Researcher: How does an antibody grip a surface that mixes charged helix side chains with strands offering backbone hydrogen bonds and nonpolar patches? That is the problem posed by ribosome-associated protein Y (PSrp-1) from Bacteroidota.

The target sequence is: MKITVQAMGLTPHQPLEEYLDKKLNKLDTFYDKILECQVFLKVENTSEKENKTTEIILAVPGDDIVVKKTCATFEEAIDKCYDIAKKLLIKKKEKN

The starting antibody Fv is: VH: QVQLVQSGAEVKKPGASVKVSCKGSGYTLTAYRIHWVRQAPGQRLEWIGEIIPYSGETKYNQKFKGRVTLTVDISASTAYMELSSLRSEDTAVYYCARPLSLSVPGLGIWGQGTLVTVSS VL: DVVMTQSPLSLPVTPGEPASISCRSSQSVLSRLGPNFFNWYLQKPGQSPQLLIYGASNRLSGVPDRFSGSGSGTDFTLKISRVEAEDVGVYYCMQDLQSPYTFGQGTKVEIK

The predicted pose of the binder on its target:
Amino acid sequence: MKITVQAMGLTPHQPLEEYLDKKLNKLDTFYDKILECQVFLKVENTSEKENKTTEIILAVPGDDIVVKKTCATFEEAIDKCYDIAKKLLIKKKEKN
Amino acid sequence: QVQLVQSGAEVKKPGASVKVSCKGSGYTLTAYRIHWVRQAPGQRLEWIGEIIPYSGETKYNQKFKGRVTLTVDISASTAYMELSSLRSEDTAVYYCARPLSLSVPGLGIWGQGTLVTVSS
Amino acid sequence: DVVMTQSPLSLPVTPGEPASISCRSSQSVLSRLGPNFFNWYLQKPGQSPQLLIYGASNRLSGVPDRFSGSGSGTDFTLKISRVEAEDVGVYYCMQDLQSPYTFGQGTKVEIK
Repeated sequence: MKITVQAMGLTPHQPLEEYLDKKLNKLDTFYDKILECQVFLKVENTSEKENKTTEIILAVPGDDIVVKKTCATFEEAIDKCYDIAKKLLIKKKEKN
Repeated sequence: QVQLVQSGAEVKKPGASVKVSCKGSGYTLTAYRIHWVRQAPGQRLEWIGEIIPYSGETKYNQKFKGRVTLTVDISASTAYMELSSLRSEDTAVYYCARPLSLSVPGLGIWGQGTLVTVSS
Repeated sequence: DVVMTQSPLSLPVTPGEPASISCRSSQSVLSRLGPNFFNWYLQKPGQSPQLLIYGASNRLSGVPDRFSGSGSGTDFTLKISRVEAEDVGVYYCMQDLQSPYTFGQGTKVEIK
């Protein structure tokens, strides 16, 4: 699966990029028709502790899957996006 | 300081195999896919394939029809390309390359190249 | 395979003058999600290729601002506003949307 990342106002460090790549490539195991994956990483301009936003767009046949979470860390936001994306991909596979 | 350092030039006879190494330094090898690209004298760049280091999953240019094998030794931080049943048209400089980052796609970091000469 | 066709193949230039290189793909390299999977490389004499432009128009950090990329889908252009002696080499376009990833023939830029 081809994964692209847009980081808004930050440069992701190597361990974060590795975590992202490993986690999101596991989604191929749940649905074999993922065409591409686009990721947006942003630190929200707020004083809130939970200000790390991850948005994931999966291009699939039919409507794209879009998941967005804001957490205290990017790793946590990625995990939550992954869990939701996994459920949606399994549901999509079962429907067809 | 991020570098891809390749093994030295090789001279091979037709029908032999060659195995080119690509050692990554200054980063964790498992973080990025490793691509292999070759360039015959006076010719365009030609993509050979790619490997995902943490899983060993590969994708090959069908032109090489099972003659190429990409592998990784994670503990040695080294990727390998093996090309078998060599022909004179396989004479080329072979490069390993990787993306600079996931947010900067395209091949931003290249090895120095390894000349493989196939002659009788 | 997606065929990448460059024009011109040879481009002699006078220092300080502009240069323009065209690349066309046999199929669209615009992703469904919006990005063009299209890159420009420079290979200086005796060196490995170096990335200049990614996503058709995004200049890599450290690449001089006299380089600019434009285009979408199937038609792409690399422009050098004022060619310098260090810009000599072979320029390649590349698509990385569809496997096998493919390069153009190259455009040799040299000082006349």

Modeller: Every structure and binding outcome here is computed, and none is measured. Numbering runs sequentially along each chain, without an antibody scheme.

Researcher: What is your verdict on heavy-chain p.Ser101His: a help, a hindrance, or neither?

Modeller: A predicted hindrance, so the start remains the running best. This puts a larger ring in CDR-H3, but neither design can be placed reliably on the target, so contacts cannot explain the result.

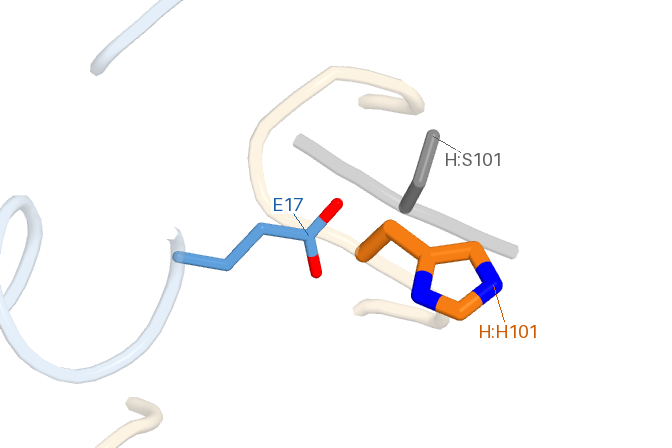
Heavy-chain p.Ser101His with target Glu17, showing the old side chain in gray, the new in orange and the target in blue. The close-ups each come from a single predicted structure, whose polar contacts are dashed; the text counts only contacts that most of the models share.

Researcher: Does light-chain p.Ser31Lys strengthen the hold on the target?

Modeller: No, predicted binding weakens. A small CDR-L1 hydroxyl gives way to a long, positive side chain, but the binding geometry is again too uncertain to supply a reason.

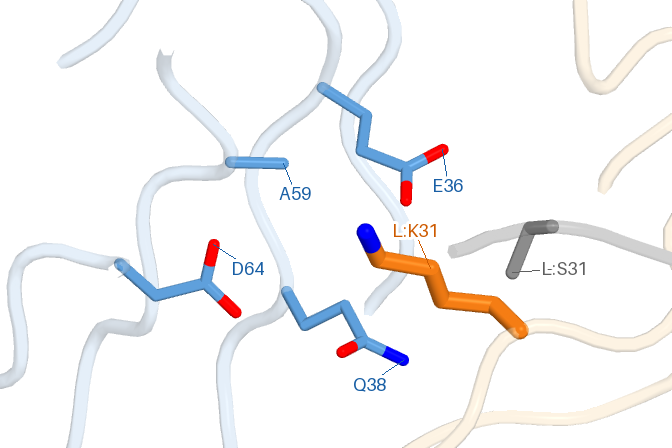
Light-chain p.Ser31Lys with target Glu36, Gln38, Ala59 and Asp64.

Researcher: True or false: heavy-chain p.Tyr32Phe boosts affinity.

Modeller: True, predicted affinity rises greatly, and this candidate becomes the running best. A credible complex now emerges, with the CDR-H1 phenylalanine grazing target helix residues Glu17, Glu18 and Asp21. Only a hydroxyl is removed. It may fit poorly there, though without a reliable earlier structure that is conjecture.

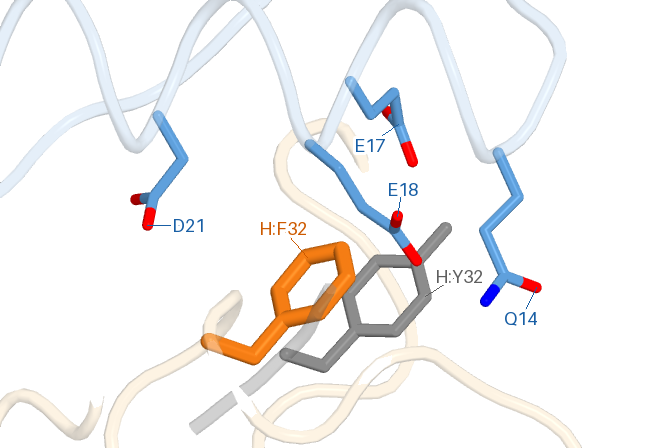
Heavy-chain p.Tyr32Phe with target Glu17, Glu18 and Asp21.

Researcher: Relative to the running best, is heavy-chain p.Leu102Gln tighter or looser?

Modeller: Far looser, by prediction. This CDR-H3 leucine rests against target Val5, Glu17, Leu20 and Asp21, while its backbone hydrogen-bonds to Glu17 and the Val5 backbone. With glutamine, no dependable placement remains. A polar amide probably suits this partly nonpolar spot between strand and helix badly.

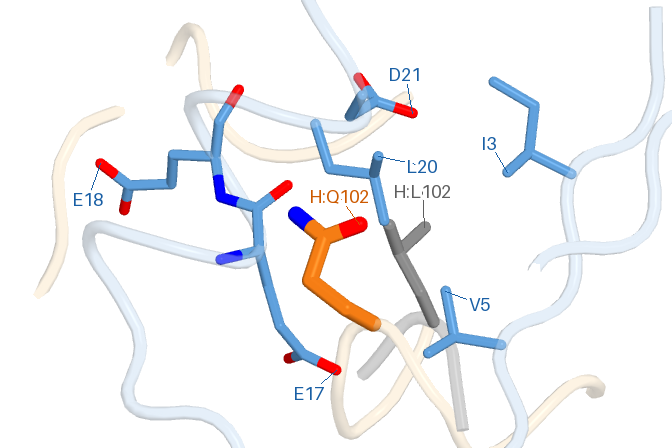
Heavy-chain p.Leu102Gln, overlaid on the earlier design's pose, with target Val5, Glu17, Leu20 and Asp21.

Researcher: Is heavy-chain p.Thr28Ser a help, a hindrance, or neither?

Modeller: Neither, really, in the predictions, so threonine stays. It hydrogen-bonds from CDR-H1 to target Glu18, whereas serine only brushes Gln14 and Glu18. That bond seems to contribute little in this design.

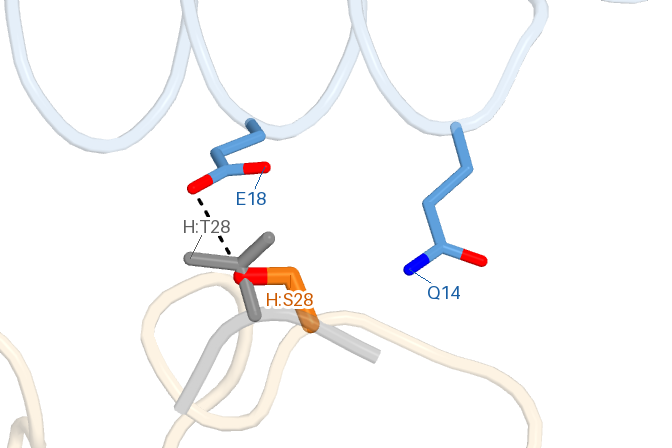
Heavy-chain p.Thr28Ser with target Gln14 and Glu18.

Researcher: Does light-chain p.Pro35Thr strengthen binding?

Modeller: Yes, the predicted gain is large, and the swap is kept. Proline in CDR-L1 scarcely reaches target Gln38, while threonine hydrogen-bonds to both Glu36 and Gln38. Its hydroxyl plausibly gives these polar strand residues a partner that proline cannot. Bonds also form from the light-chain Leu33 backbone to target Gln38 and from heavy-chain Thr30 to target Lys22, although heavy-chain Ser103 loses one to target Glu17.

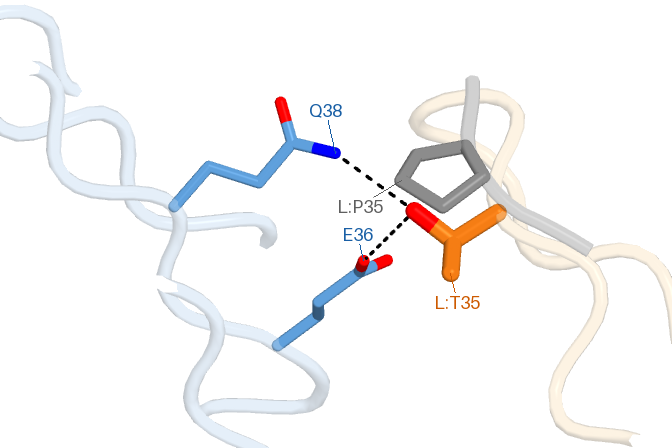
Light-chain p.Pro35Thr with target Glu36 and Gln38.

Researcher: True or false: heavy-chain p.Ala31Tyr raises affinity.

Modeller: False; computed affinity stays about level, and alanine remains. The CDR-H1 alanine lies against target Glu18, and tyrosine reaches Lys22 as well. However, heavy-chain Thr30 loses its bond to that lysine, so gains and losses may cancel.

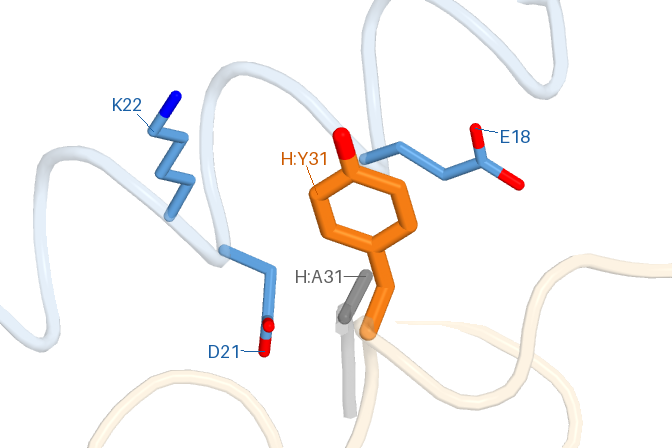
Heavy-chain p.Ala31Tyr with target Glu18, Asp21 and Lys22.

Researcher: Is the heavy-chain p.Phe32Lys candidate tighter or looser than the running best?

Modeller: Looser, as modelled. Lysine makes a salt bridge with target Glu17, but phenylalanine's backbone bond to Asp21 goes, as does the bond from heavy-chain Thr30 to target Lys22. Since tyrosine also fares worse, a wholly nonpolar ring appears to suit this position despite its acidic neighbours.

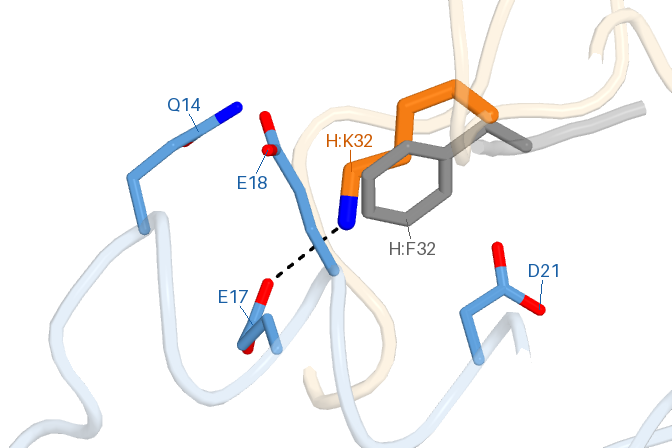
Heavy-chain p.Phe32Lys with target Glu17, Glu18 and Asp21.

Researcher: Your verdict on light-chain p.Arg32Thr: help, hindrance, or neither?

Modeller: A hindrance to predicted binding. This CDR-L1 arginine lies against target Ala59, hydrogen-bonds to the Val60 backbone and forms a salt bridge with Asp64. Threonine merely skims Ala59, presumably lacking the reach and charge to engage that loop.

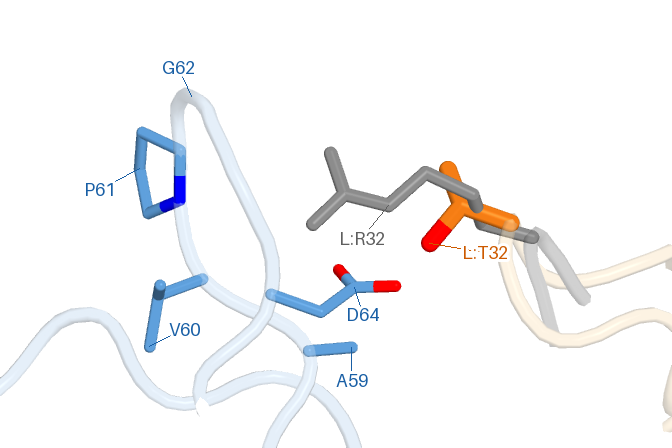
Light-chain p.Arg32Thr with target Ala59, Val60 and Asp64.

Researcher: Does heavy-chain p.Thr28Lys strengthen the grip?

Modeller: No, modelled binding gets weaker. Threonine now bonds to target Glu18 through both backbone and side chain, while lysine only grazes Gln14 and Glu18. Bonds from heavy-chain Thr30 to target Lys22 and light-chain Thr35 to target Glu36 also vanish, though others form. Given that serine is tolerated, a small hydroxyl side chain may fit better than a long cation.

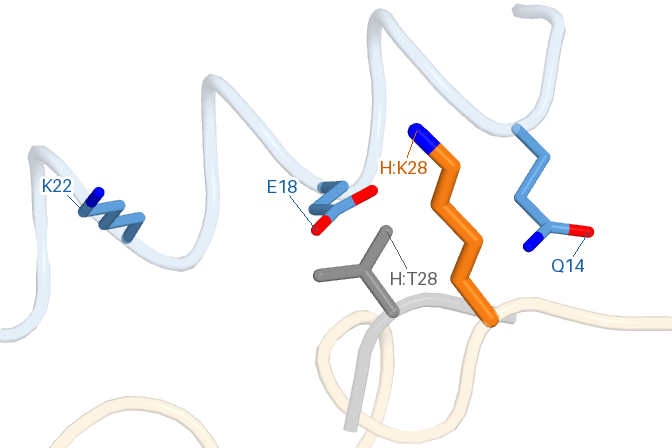
Heavy-chain p.Thr28Lys with target Gln14, Glu18 and Lys22.

Researcher: True or false: light-chain p.Arg32Asn improves affinity.

Modeller: False; predicted affinity falls sharply. Arginine's contacts with target Ala59, Val60 and Asp64 give way to faint ones with target Leu35 and Glu36. Again a short, neutral residue seems unable to substitute, though the contacts do not clearly explain why this drop exceeds threonine's.

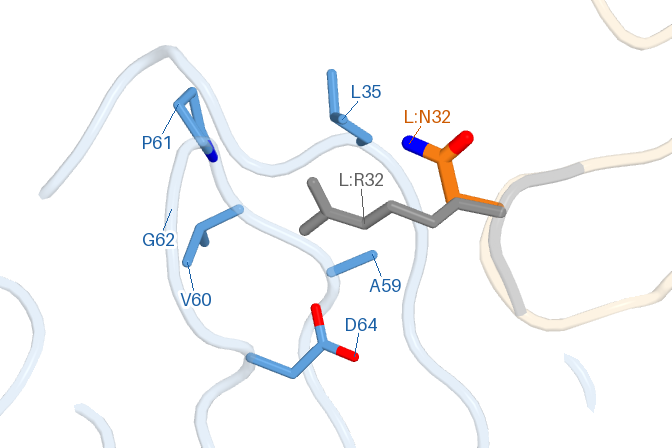
Light-chain p.Arg32Asn with target Leu35, Ala59, Val60 and Asp64.

Researcher: Against the running best, is heavy-chain p.Leu102Phe tighter or looser?

Modeller: Much looser, the prediction says. Phenylalanine meets target Glu17 and Asp21 but gives up leucine's packing with Val5 and Leu20. Both it and heavy-chain Ser103 lose their bonds to the target Val5 backbone. Taken with glutamine, this suggests that the spot needs leucine's shape as well as its nonpolar character.

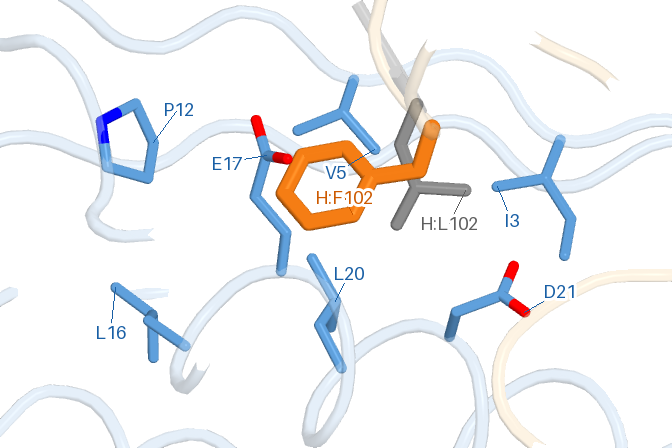
Heavy-chain p.Leu102Phe with target Val5, Glu17, Leu20 and Asp21.

Researcher: Would you call heavy-chain p.Ile52Leu a help, a hindrance, or neither?

Modeller: A predicted help, and it joins the running best. Both isomers sit against target Asn25 from CDR-H2. Elsewhere, heavy-chain Ala31 and Phe32 gain packing with target Lys22 and Glu17 respectively. Moving the branch point may let CDR-H1 settle against the helix, outweighing a new like-charge approach between heavy-chain Glu57 and target Asp28.

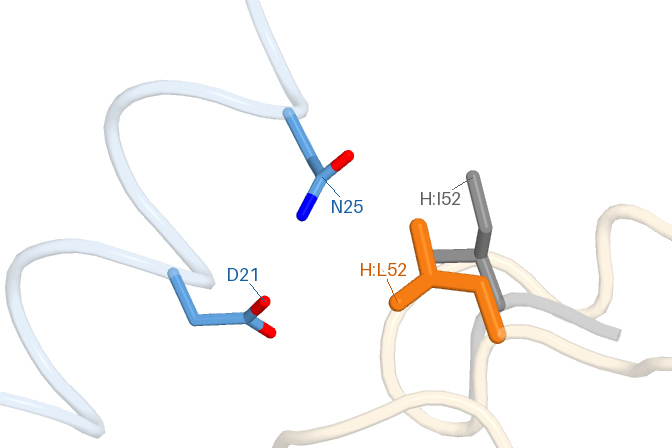
Heavy-chain p.Ile52Leu with target Asp21 and Asn25.

Researcher: Does heavy-chain p.Leu52Asn strengthen the hold?

Modeller: No, binding is expected to weaken. Asparagine hardly reaches target Asn25, and those two new packing contacts disappear, along with the bond from heavy-chain Thr30 to target Lys22. Heavy-chain Arg33 gains a salt bridge with target Asp28, apparently too little to replace leucine's nonpolar support.

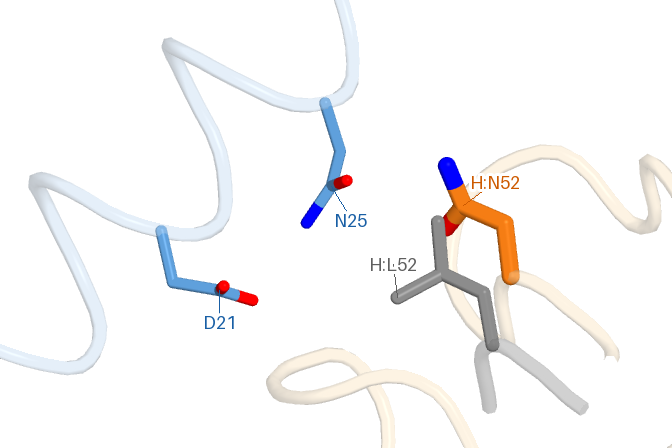
Heavy-chain p.Leu52Asn with target Asp21 and Asn25.

Researcher: True or false: light-chain p.Asp96Asn boosts affinity.

Modeller: False; predicted affinity is about the same, so aspartate stays. This CDR-L3 residue makes a salt bridge and a backbone hydrogen bond with target Lys2, which asparagine only brushes. The light-chain Leu97 backbone picks up a bond to that lysine, perhaps compensating.

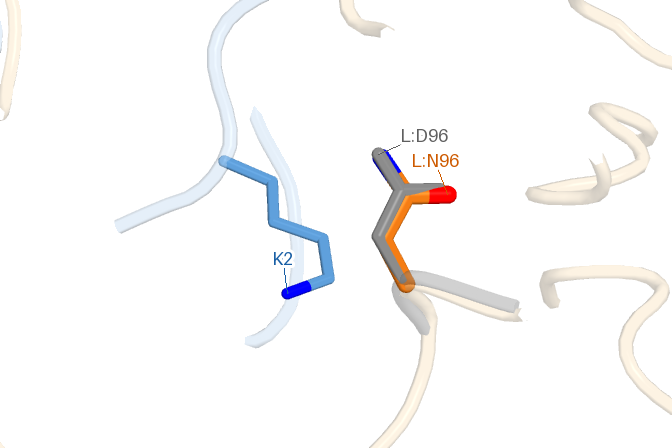
Light-chain p.Asp96Asn with target Lys2.

Researcher: Is the heavy-chain p.Pro105Thr candidate tighter or looser?

Modeller: Neither; its computed affinity roughly matches the running best, which stands. The CDR-H3 proline's packing against target Thr4 fades to a light touch. New contacts, including a bond from heavy-chain Tyr54 to the target Lys22 backbone, may offset that.

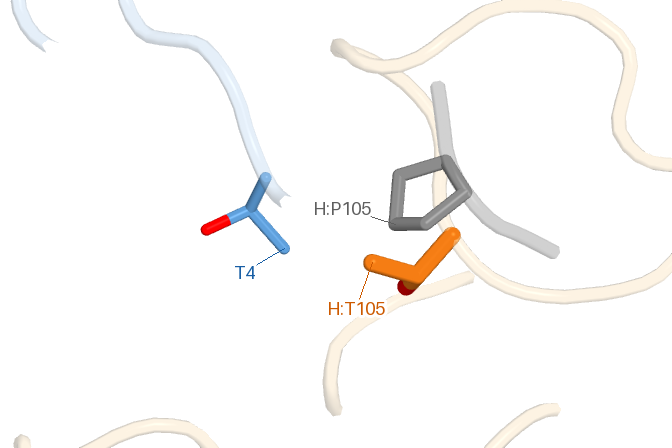
Heavy-chain p.Pro105Thr with target Thr4.

Researcher: And light-chain p.Asp96Leu: help, hindrance, or neither?

Modeller: Neither, as predicted binding goes, and it is not kept. Leucine loses the salt bridge to target Lys2 but retains the backbone bond, and light-chain Leu97 adds another. With two neutral replacements tolerated, the charge looks dispensable.

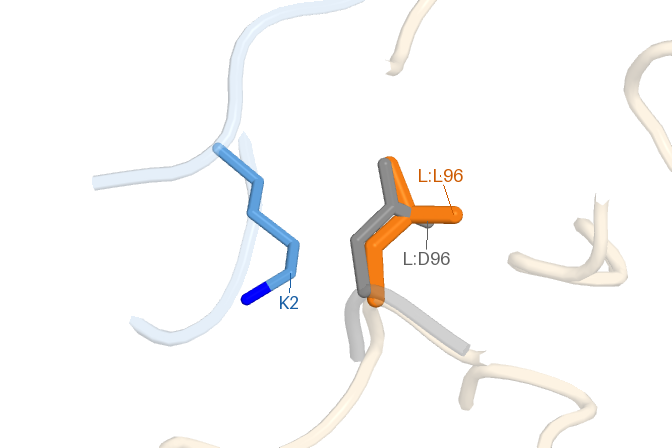
Light-chain p.Asp96Leu with target Lys2.

Researcher: Does heavy-chain p.Arg33Tyr strengthen binding?

Modeller: No, modelled binding stays roughly where it is, and arginine remains. Both CDR-H1 residues bond to the target Met1 backbone, but tyrosine drops the bond to Asn25, and light-chain Asp96 loses its salt bridge. Heavy-chain Glu57 no longer crowds target Asp28, which may balance those losses.

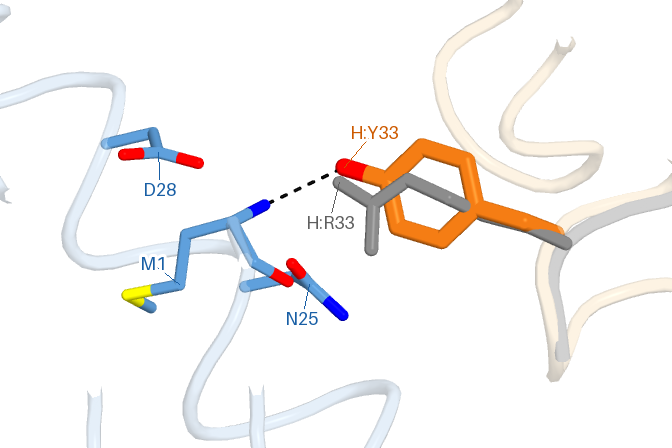
Heavy-chain p.Arg33Tyr with target Met1, Asn25 and Asp28.

Researcher: Which candidate ranks best overall?

Modeller: The one combining heavy-chain p.Tyr32Phe/p.Ile52Leu with light-chain p.Pro35Thr. It is predicted to bind far better than the start, with a confidently modelled interface.

Its sequence is: VH: QVQLVQSGAEVKKPGASVKVSCKGSGYTLTAFRIHWVRQAPGQRLEWIGEILPYSGETKYNQKFKGRVTLTVDISASTAYMELSSLRSEDTAVYYCARPLSLSVPGLGIWGQGTLVTVSS VL: DVVMTQSPLSLPVTPGEPASISCRSSQSVLSRLGTNFFNWYLQKPGQSPQLLIYGASNRLSGVPDRFSGSGSGTDFTLKISRVEAEDVGVYYCMQDLQSPYTFGQGTKVEIK

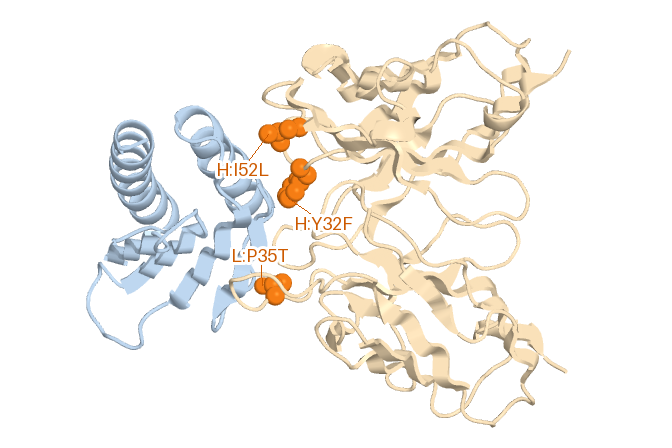
The whole final complex, with the target pale blue, the binder pale orange and side chains that differ from the start as orange spheres.

Researcher: So what does this target want from a binder?

Modeller: On the heavy chain, the predictions favor nonpolar side chains of the appropriate shape: Leu102 between target Val5 and Leu20, with its backbone paired to the strand, Phe32 against the helix, and Leu52 beside target Asn25. On the light chain, they favor specific polar partners: Thr35 bonding to target Glu36 and Gln38, and the long, positive Arg32 reaching target Asp64 and the nearby loop backbone.

Heavy-chain positions 31, 33 and 105 and light-chain position 96 tolerate the swaps tried, without gain. The predictions argue against shortening and neutralizing light-chain Arg32, putting amides at heavy-chain 52 or 102, or fitting phenylalanine into the latter. They also disfavor lysine at heavy-chain 28 or 32: along this helix, fit appears to matter more than simply opposing the acidic charge.